# Nanobody edits against a DUF2147 domain-containing protein

The target is a DUF2147 domain-containing protein from Alphaproteobacteria.

Target sequence: MKMRRLRTPAATVLASLACFIVAAGRLSAAPGAQVVEIKGEIIDTWCYLSGVMGGPDAVVGSAHHTCALWCAAGGIPVGVKAEDGTVYMVLKVKGEDPLAQTDTIMELQSDSIVAKGQHYVRDGVNYLVVADVISNEGITNRNHEDFGVVPGFAIPEKK

Starting nanobody, numbered sequentially along the chain: EVQLLESGGGEVQPGGSLRLSCAASGFILIFSRMSWYRQAPGKQREWVSVISFSGTTEYAESVKGRFTISRDNAKNTLYLQMSSLRAEDTAVYYCVRFIERYINNDPYYIFYWGQGTLVTVKP

Predicted structure:
């Protein structure tokens, strides 16, 4: 039994001015796109790429999960760190804009997933448009056992 | 460890109001999809209401317009404001956190349930 989705588009505006050719080949016709299947961890791109909160092994996984939630809620884009170390900047997940702070994006933070989608490369940067999340194993990187919580904030007080 | 503790249940007259609370710990409530379910005696659990990260809410048709789900970030607490209560609203009410997971493109849900709080609407 599937949970009913909350995201019924309430205001689907009518046809746009992009009526001629654009609607036909959108998204799937993008130059340089390849369909890929990536196994990796959802990461906080601010902390991972900048190193502001610690080294790359400390700002991922369970050690960083709380901060990853706050960063995603603040609109920081997520990435996929693949098992081979390649980092993909995520542009969309299942048609949802990461900046919309959707249930899908928020529930994926720090999770180990298998994503299927379109891969783009521009200016040396990997981008991923995730069409499907094929598997989601939850947080498998339990690095809080080595690093503690990084940074140590933002769990609400117990009652 | 995830904990959900409901309170605010009790006896109420038809047409009355109650406010249920669910204190959460072990996770940040506003970043989770949260729901209320209920179970009347001898019946299956039924969905009542849900609130998403964005604050979007949905309600079962049987309670729409009478029940309001909400949350308080500072208290990490979920609420269900119930009004215009009817005898058929008599049930144990459960606070629920649920997470969507996938295996081979098939979604499934992980549910965390509170212990429940009893609401009795008496004539």
């Amino acid at each position: 039994m599937k949970m009913r989705r909350l995201r019924t588009p309430a205001a689907t505006v009518l046809a746009s001015l992009a009526c001629f050719i654009v609607a036909a080949g959108r998204l799937s016709a993008a130059p340089g796109a390849q369909v890929v299947e990536i196994k990796g961890e959802i990461i906080d791109t601010w902390c991972y790429l900048s190193g502001v909160m610690g080294g790359p092994d400390a700002v991922v996984g369970s050690a960083h999960h709380t901060c990853a939630l706050w960063c995603a809620a603040g609109g920081i884009p997520v990435g996929v760190k693949a098992e081979d170390g390649t980092v993909y900047m995520v542009l969309k997940v299942k048609g949802e804009d990461p900046l919309a702070q959707t249930d899908t994006i928020m529930e994926l933070q720090s999770d180990s997933i298998v994503a299927k989608g379109q891969h783009y490369v521009r200016d040396g940067v990997n981008y991923l448009v995730v069409a499907d999340v094929i598997s989601n194993e939850g947080i498998t990187n339990r690095n809080h056992e080595d690093f503690g919580v990084v940074p140590g904030f933002a769990i609400p007080e117990k009652k | 460890e995830v904990q959900l503790l409901e309170s605010g249940g009790g006896e109420v007259q038809p047409g009355g109001s109650l406010r249920l609370s669910c204190a959460a710990s072990g996770f940040i409530l506003i970043f989770s999809r949260m729901s209320w379910y209920r179970q009347a005696p001898g019946k299956q659990r039924e969905w009542v209401s849900v609130i998403s990260f964005s604050g979007t809410t949905e309600y079962a048709e049987s309670v729409k317009g009478r029940f309001t789900i909400s949350r308080d970030n500072a208290k990490n607490t979920l609420y269900l404001q119930m009004s215009s209560l009817r005898a058929e609203d008599t049930a144990v009410y459960y606070c629920v956190r649920f997470i969507e997971r996938y295996i081979n493109n098939d979604p499934y849900y992980i549910f965390y349930w509170g212990q429940g709080t009893l609401v009795t609407v008496k004539p």

Every structure and binding effect described here is a computational prediction, not a measurement.

## 1. F53Q

The first candidate carries F53Q in CDR2, and its predicted binding is reduced. In the starting design, which serves as the parent, Phe53 rests against target Asp103 and Met106 and makes a backbone hydrogen bond to Asp103. With glutamine, the model finds no reliable pose. A flexible, polar amide is probably a poor substitute for a hydrophobic ring beside methionine, and Phe53 stays.

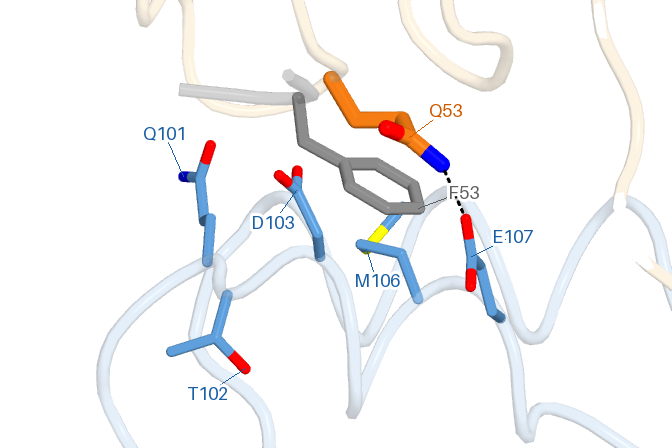
F53Q near target Asp103, Met106 and Glu107, with the old side chain in gray, the new one in orange and target residues in blue. Only one of the repeated predictions is pictured each time, with dashes for its possible hydrogen bonds; only those that persist from model to model count as bonds in the text.

## 2. T56K

With T56K, also in CDR2, predicted binding is improved. Thr56 has no lasting contact with the target, and Lys56 only grazes target Asp103. The pose shifts, however, and binder Ser52 gains a hydrogen bond to that aspartate. The benefit may come from this repositioning, or from bringing positive charge toward an acidic helix. This candidate becomes the parent.

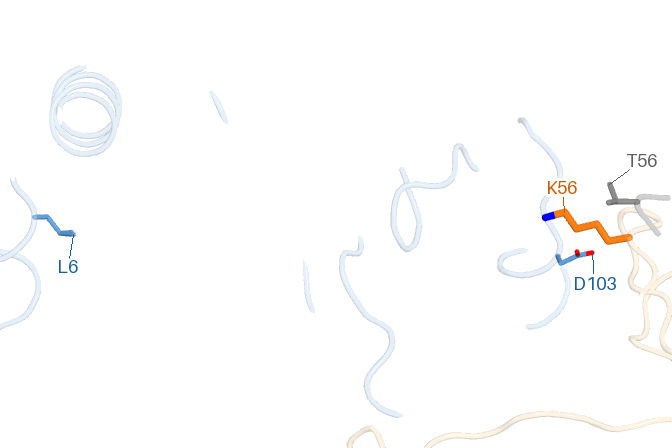
T56K, shown with target Leu6 and Asp103.

## 3. S52T

The CDR2 edit S52T leaves predicted binding essentially unchanged. Threonine, which also has a hydroxyl, keeps the hydrogen bond to target Asp103 and adds some packing against it. Meanwhile, binder Ile28 loses its contact with target Trp70. The gain and loss may cancel, and the parent keeps Ser52.

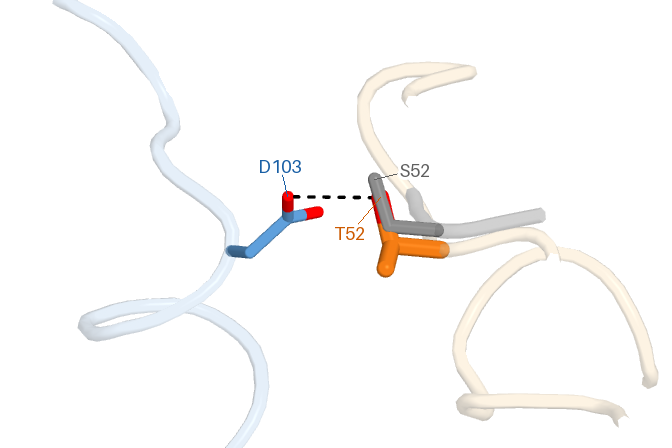
S52T beside target Asp103.

## 4. Y102K

Y102K, in CDR3, makes the candidate far more likely to bind, by the model. Tyr102 lies against target Ser135 and shares a backbone-to-backbone hydrogen bond with target Asn136. Lys102 preserves both contacts and engages more of the same target strand, adding a salt bridge to Asp132, a hydrogen bond to the backbone of Val133 and packing against Ile134.

Lysine seems suited to this site because its long aliphatic stem can lie along the strand while its amine reaches a carboxylate. It also comes close to target Lys94, but the gains apparently outweigh any repulsion. The parent now carries T56K+Y102K.

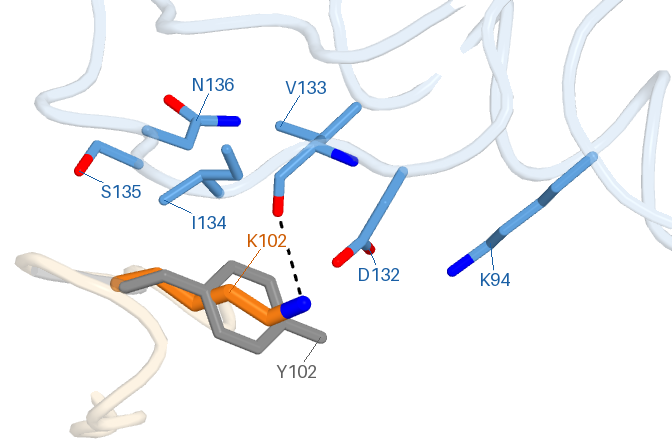
Y102K with target Lys94 and the stretch from Asp132 to Asn136.

## 5. F27L

Predicted binding is about the same after F27L in CDR1. Phe27 makes no consistent target contact, and Leu27 merely brushes target Ala154. Elsewhere, binder Arg33 trades its salt bridge with target Glu107 for a backbone hydrogen bond, binder Arg97 picks up a salt bridge to that glutamate, and binder Ser52 settles against target Asp103. These rearrangements bring no evident net benefit, and the edit is not kept.

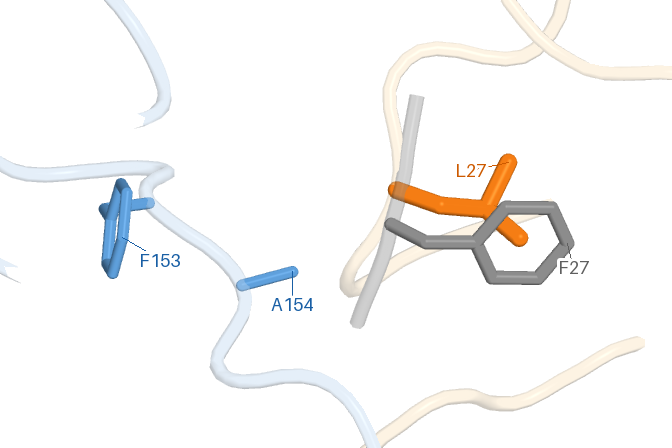
F27L near target Phe153 and Ala154.

## 6. R101K

The model rates the candidate with R101K, in CDR3, as less likely to bind. Arg101 forms a salt bridge with target Asp111 and lies across target Asn136, Glu137 and Gly138. Lysine keeps the salt bridge but loses the Glu137 contact, and the pose moves. Charge alone therefore seems insufficient, and arginine's longer reach and flat guanidinium group may fit this surface better. Arg101 is retained.

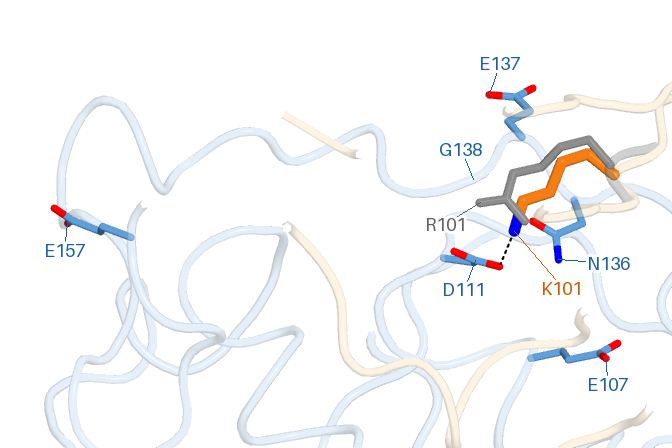
R101K with target Asp111, Asn136, Glu137 and Gly138.

## 7. S32Y

S32Y in CDR1 makes no appreciable difference to predicted binding. Ser32 has no stable partner on the target, whereas Tyr32 forms a hydrogen bond with target His65 and leans on target Leu69. The contacts do not explain why these additions bring no gain. The parent keeps serine.

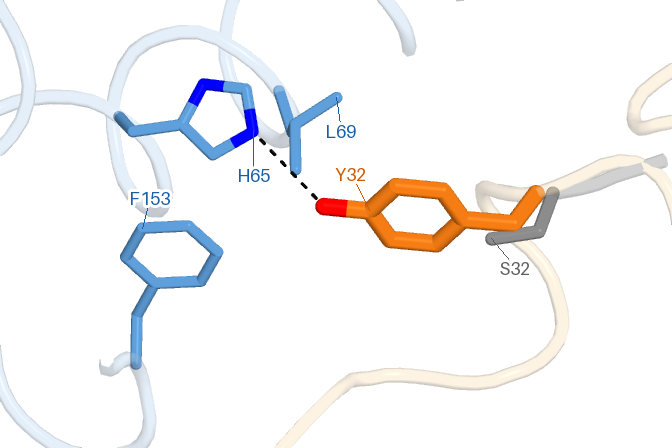
S32Y among target His65, Leu69 and Phe153.

## 8. S52D+R97S

This candidate combines edits in CDR2 and CDR3, S52D+R97S, and predicted binding is greatly reduced. In the parent, Ser52 hydrogen-bonds to target Asp103, while Arg97 has no persistent target contact. The model cannot place the edited nanobody with confidence.

Aspartate at position 52 would plausibly repel target Asp103, and removing Arg97 takes away a positive charge that may help attract this acidic region. Neither edit is tested alone, so their shares of the loss are unknown. Both are discarded.

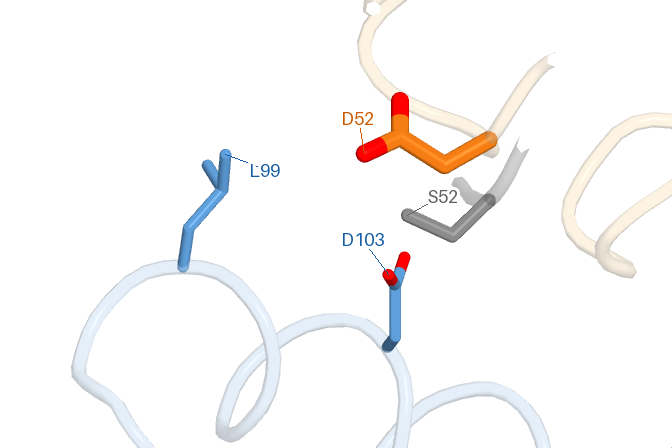
S52D near target Leu99 and Asp103.

## 9. F53L

F53L reduces predicted binding. In the current parent, the CDR2 residue Phe53 nestles against target Ala73, Thr102 and Met106, with a backbone hydrogen bond to target Asp103. In a shifted pose, Leu53 touches target Met106 and Glu107 but loses the other contacts. Hydrophobicity alone appears not to be enough, perhaps because leucine cannot span the surface that the broad ring covers. Phe53 stays.

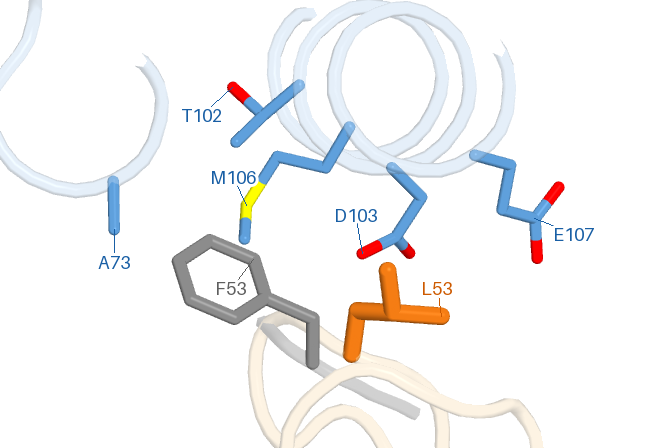
F53L with target Ala73, Thr102, Asp103, Met106 and Glu107.

## 10. S54R

With S54R in CDR2, the candidate is much less likely to bind, by the model. Ser54 sits against target Leu99 and holds target Asp103 through both backbone and side-chain hydrogen bonds. Arg54 gives these up, instead bonding to the backbone of target Gln101 and touching target Thr102.

A positive charge might look attractive beside an aspartate, but arginine is probably too long to reproduce serine's close-range geometry. The edit is dropped.

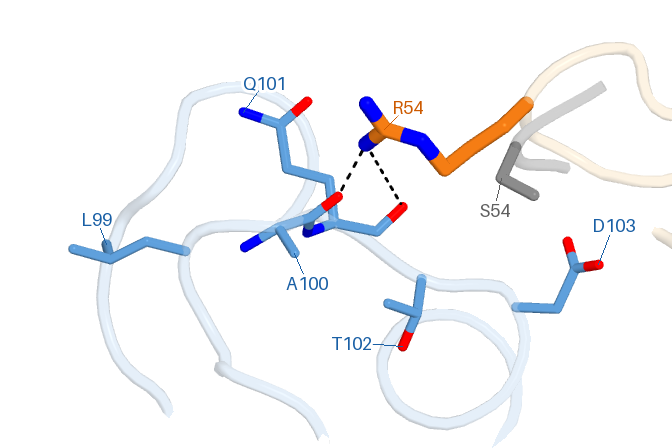
S54R beside the target segment from Leu99 to Asp103.

## 11. F53H

Predicted binding is sharply reduced by F53H. Where Phe53 lets CDR2 pack against target Ala73, Thr102 and Met106, histidine yields no dependable pose. Its ring is aromatic, but smaller and more polar. Together with the glutamine and leucine candidates, this suggests that the site prefers a side chain that is both large and nonpolar. The parent again keeps phenylalanine.

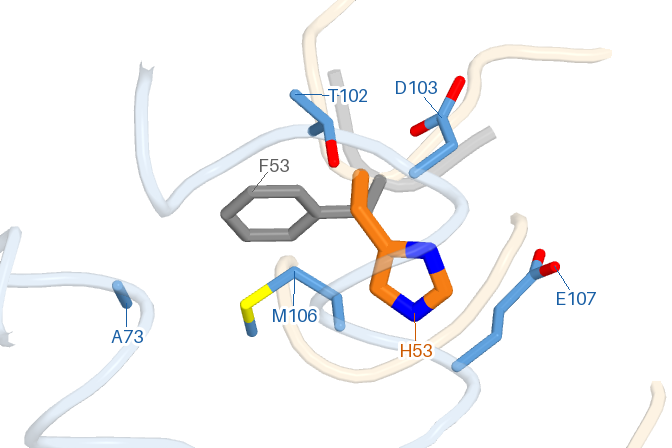
F53H among target Ala73, Thr102, Asp103, Met106 and Glu107.

## 12. F27I+I99L

The pair F27I+I99L, in CDR1 and CDR3, leaves the nanobody less likely to bind, by the model. Neither original residue contacts the target steadily. Ile27 just reaches target Phe153, Leu99 lies against target Glu107, and binder Arg97 gains a salt bridge to the same glutamate.

These added contacts do not account for the decline. Either edit might disturb the shape of its own loop, but their effects cannot be separated, and neither is carried forward.

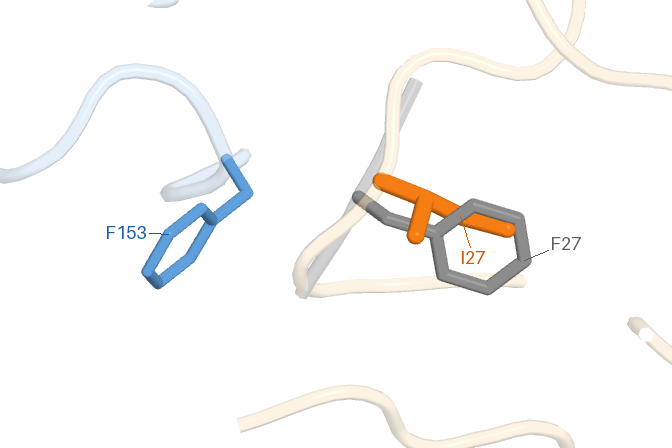
F27I next to target Phe153.

## 13. R101G

After R101G in CDR3, predicted binding is greatly reduced. Glycine has no side chain to replace arginine's salt bridge with target Asp111 or its packing along target Asn136 to Gly138, and no trustworthy pose emerges. It may also make the loop more flexible. The loss is larger than with lysine, which suggests that both charge and shape contribute here. Arg101 remains.

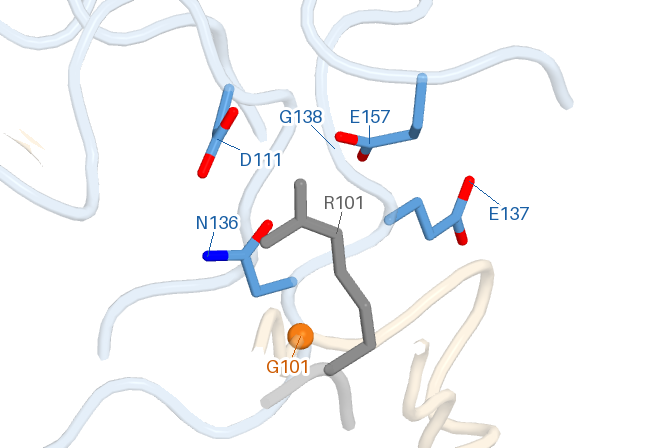
R101G, laid onto the parent's pose, with target Asp111 and Asn136 to Gly138.

## 14. R33Y+S54W

The model finds R33Y+S54W, in CDR1 and CDR2, far less likely to bind. In the parent, Arg33 forms a salt bridge with target Glu107, while Ser54 touches target Leu99 and hydrogen-bonds to target Asp103. The candidate has no well-defined pose.

Tyrosine removes the charge at position 33, and tryptophan puts a bulky ring in place of a small hydroxyl at position 54. Crowding there would agree with the S54R result, but either edit could be responsible. Both are set aside.

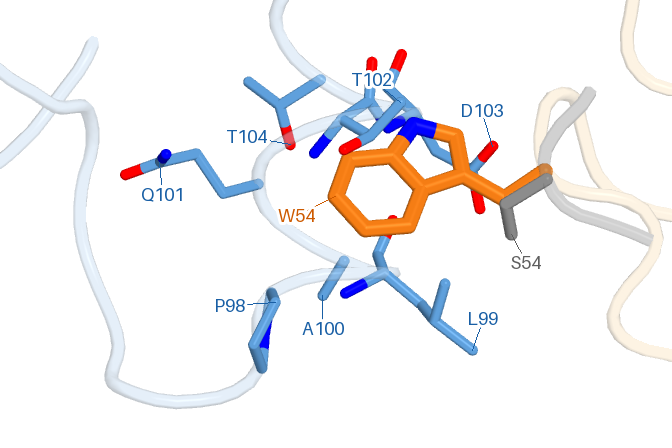
S54W, laid onto the parent's pose, beside target Pro98 to Thr104.

## 15. S52R+F98V

With S52R+F98V, in CDR2 and CDR3, predicted binding is improved. Arg52 replaces serine's hydrogen bond to target Asp103 with packing against that residue, and reaches target Glu107 to form a salt bridge. Binder Arg33 also gains packing against this glutamate. Position 98 has no regular target contact as either phenylalanine or valine.

The new salt bridge is a plausible source of the gain, but S52R is not tested alone, and Val98 could act indirectly through the shape of CDR3. Both edits are kept.

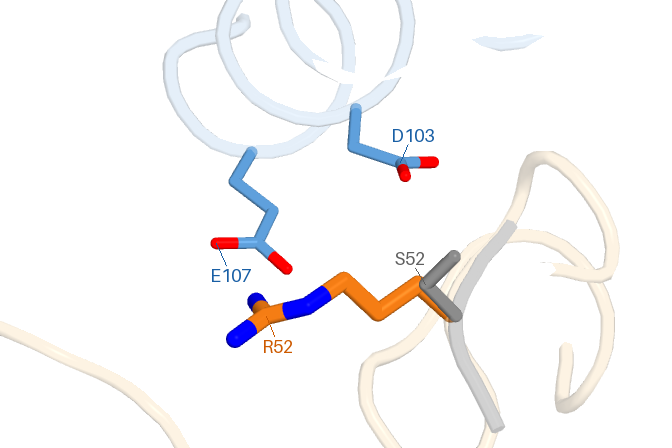
S52R with target Asp103 and Glu107.

## The resulting design

The best candidate overall carries S52R+T56K+F98V+Y102K. Its predicted binding is greatly improved over the starting design, and its interface is modelled with confidence.

Final sequence: EVQLLESGGGEVQPGGSLRLSCAASGFILIFSRMSWYRQAPGKQREWVSVIRFSGKTEYAESVKGRFTISRDNAKNTLYLQMSSLRAEDTAVYYCVRVIERKINNDPYYIFYWGQGTLVTVKP

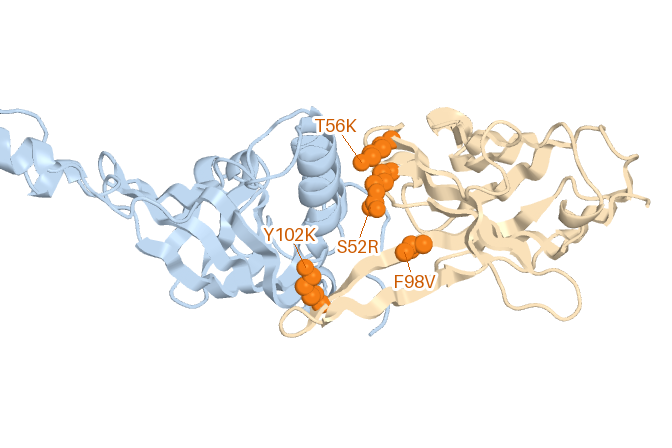
The whole final complex, with the target in pale blue, the binder in pale orange and the side chains that differ from the start as orange spheres.

## What the predictions favor

Along the target's strands, the predictions favor long, basic side chains in CDR3. Binder Arg101 pairs with target Asp111, and binder Lys102 pairs with target Asp132. Binder Asn104 and Asn105 add backbone hydrogen bonds to target Ile134, although their side-chain preferences are untested.

On the target's helices, the favored design combines nonpolar packing with charge. Binder Phe53 covers target Ala73, Thr102 and Met106, while binder Ile28 and Phe31, neither of them varied, both meet target Trp70. Small, polar Ser54 on the binder holds target Asp103, with binder Lys56 also favored in that loop. Binder Arg33 and Arg52 both pair with target Glu107, though the support for Arg52 comes only alongside Val98.

The predictions argue against smaller or more polar replacements for Phe53, bulk at position 54 and shorter side chains at position 101. They probably also disfavor making the binder more negative near the acidic helix. Positive charge appears helpful where it can approach a target carboxylate without sacrificing a close fit such as that of Ser54.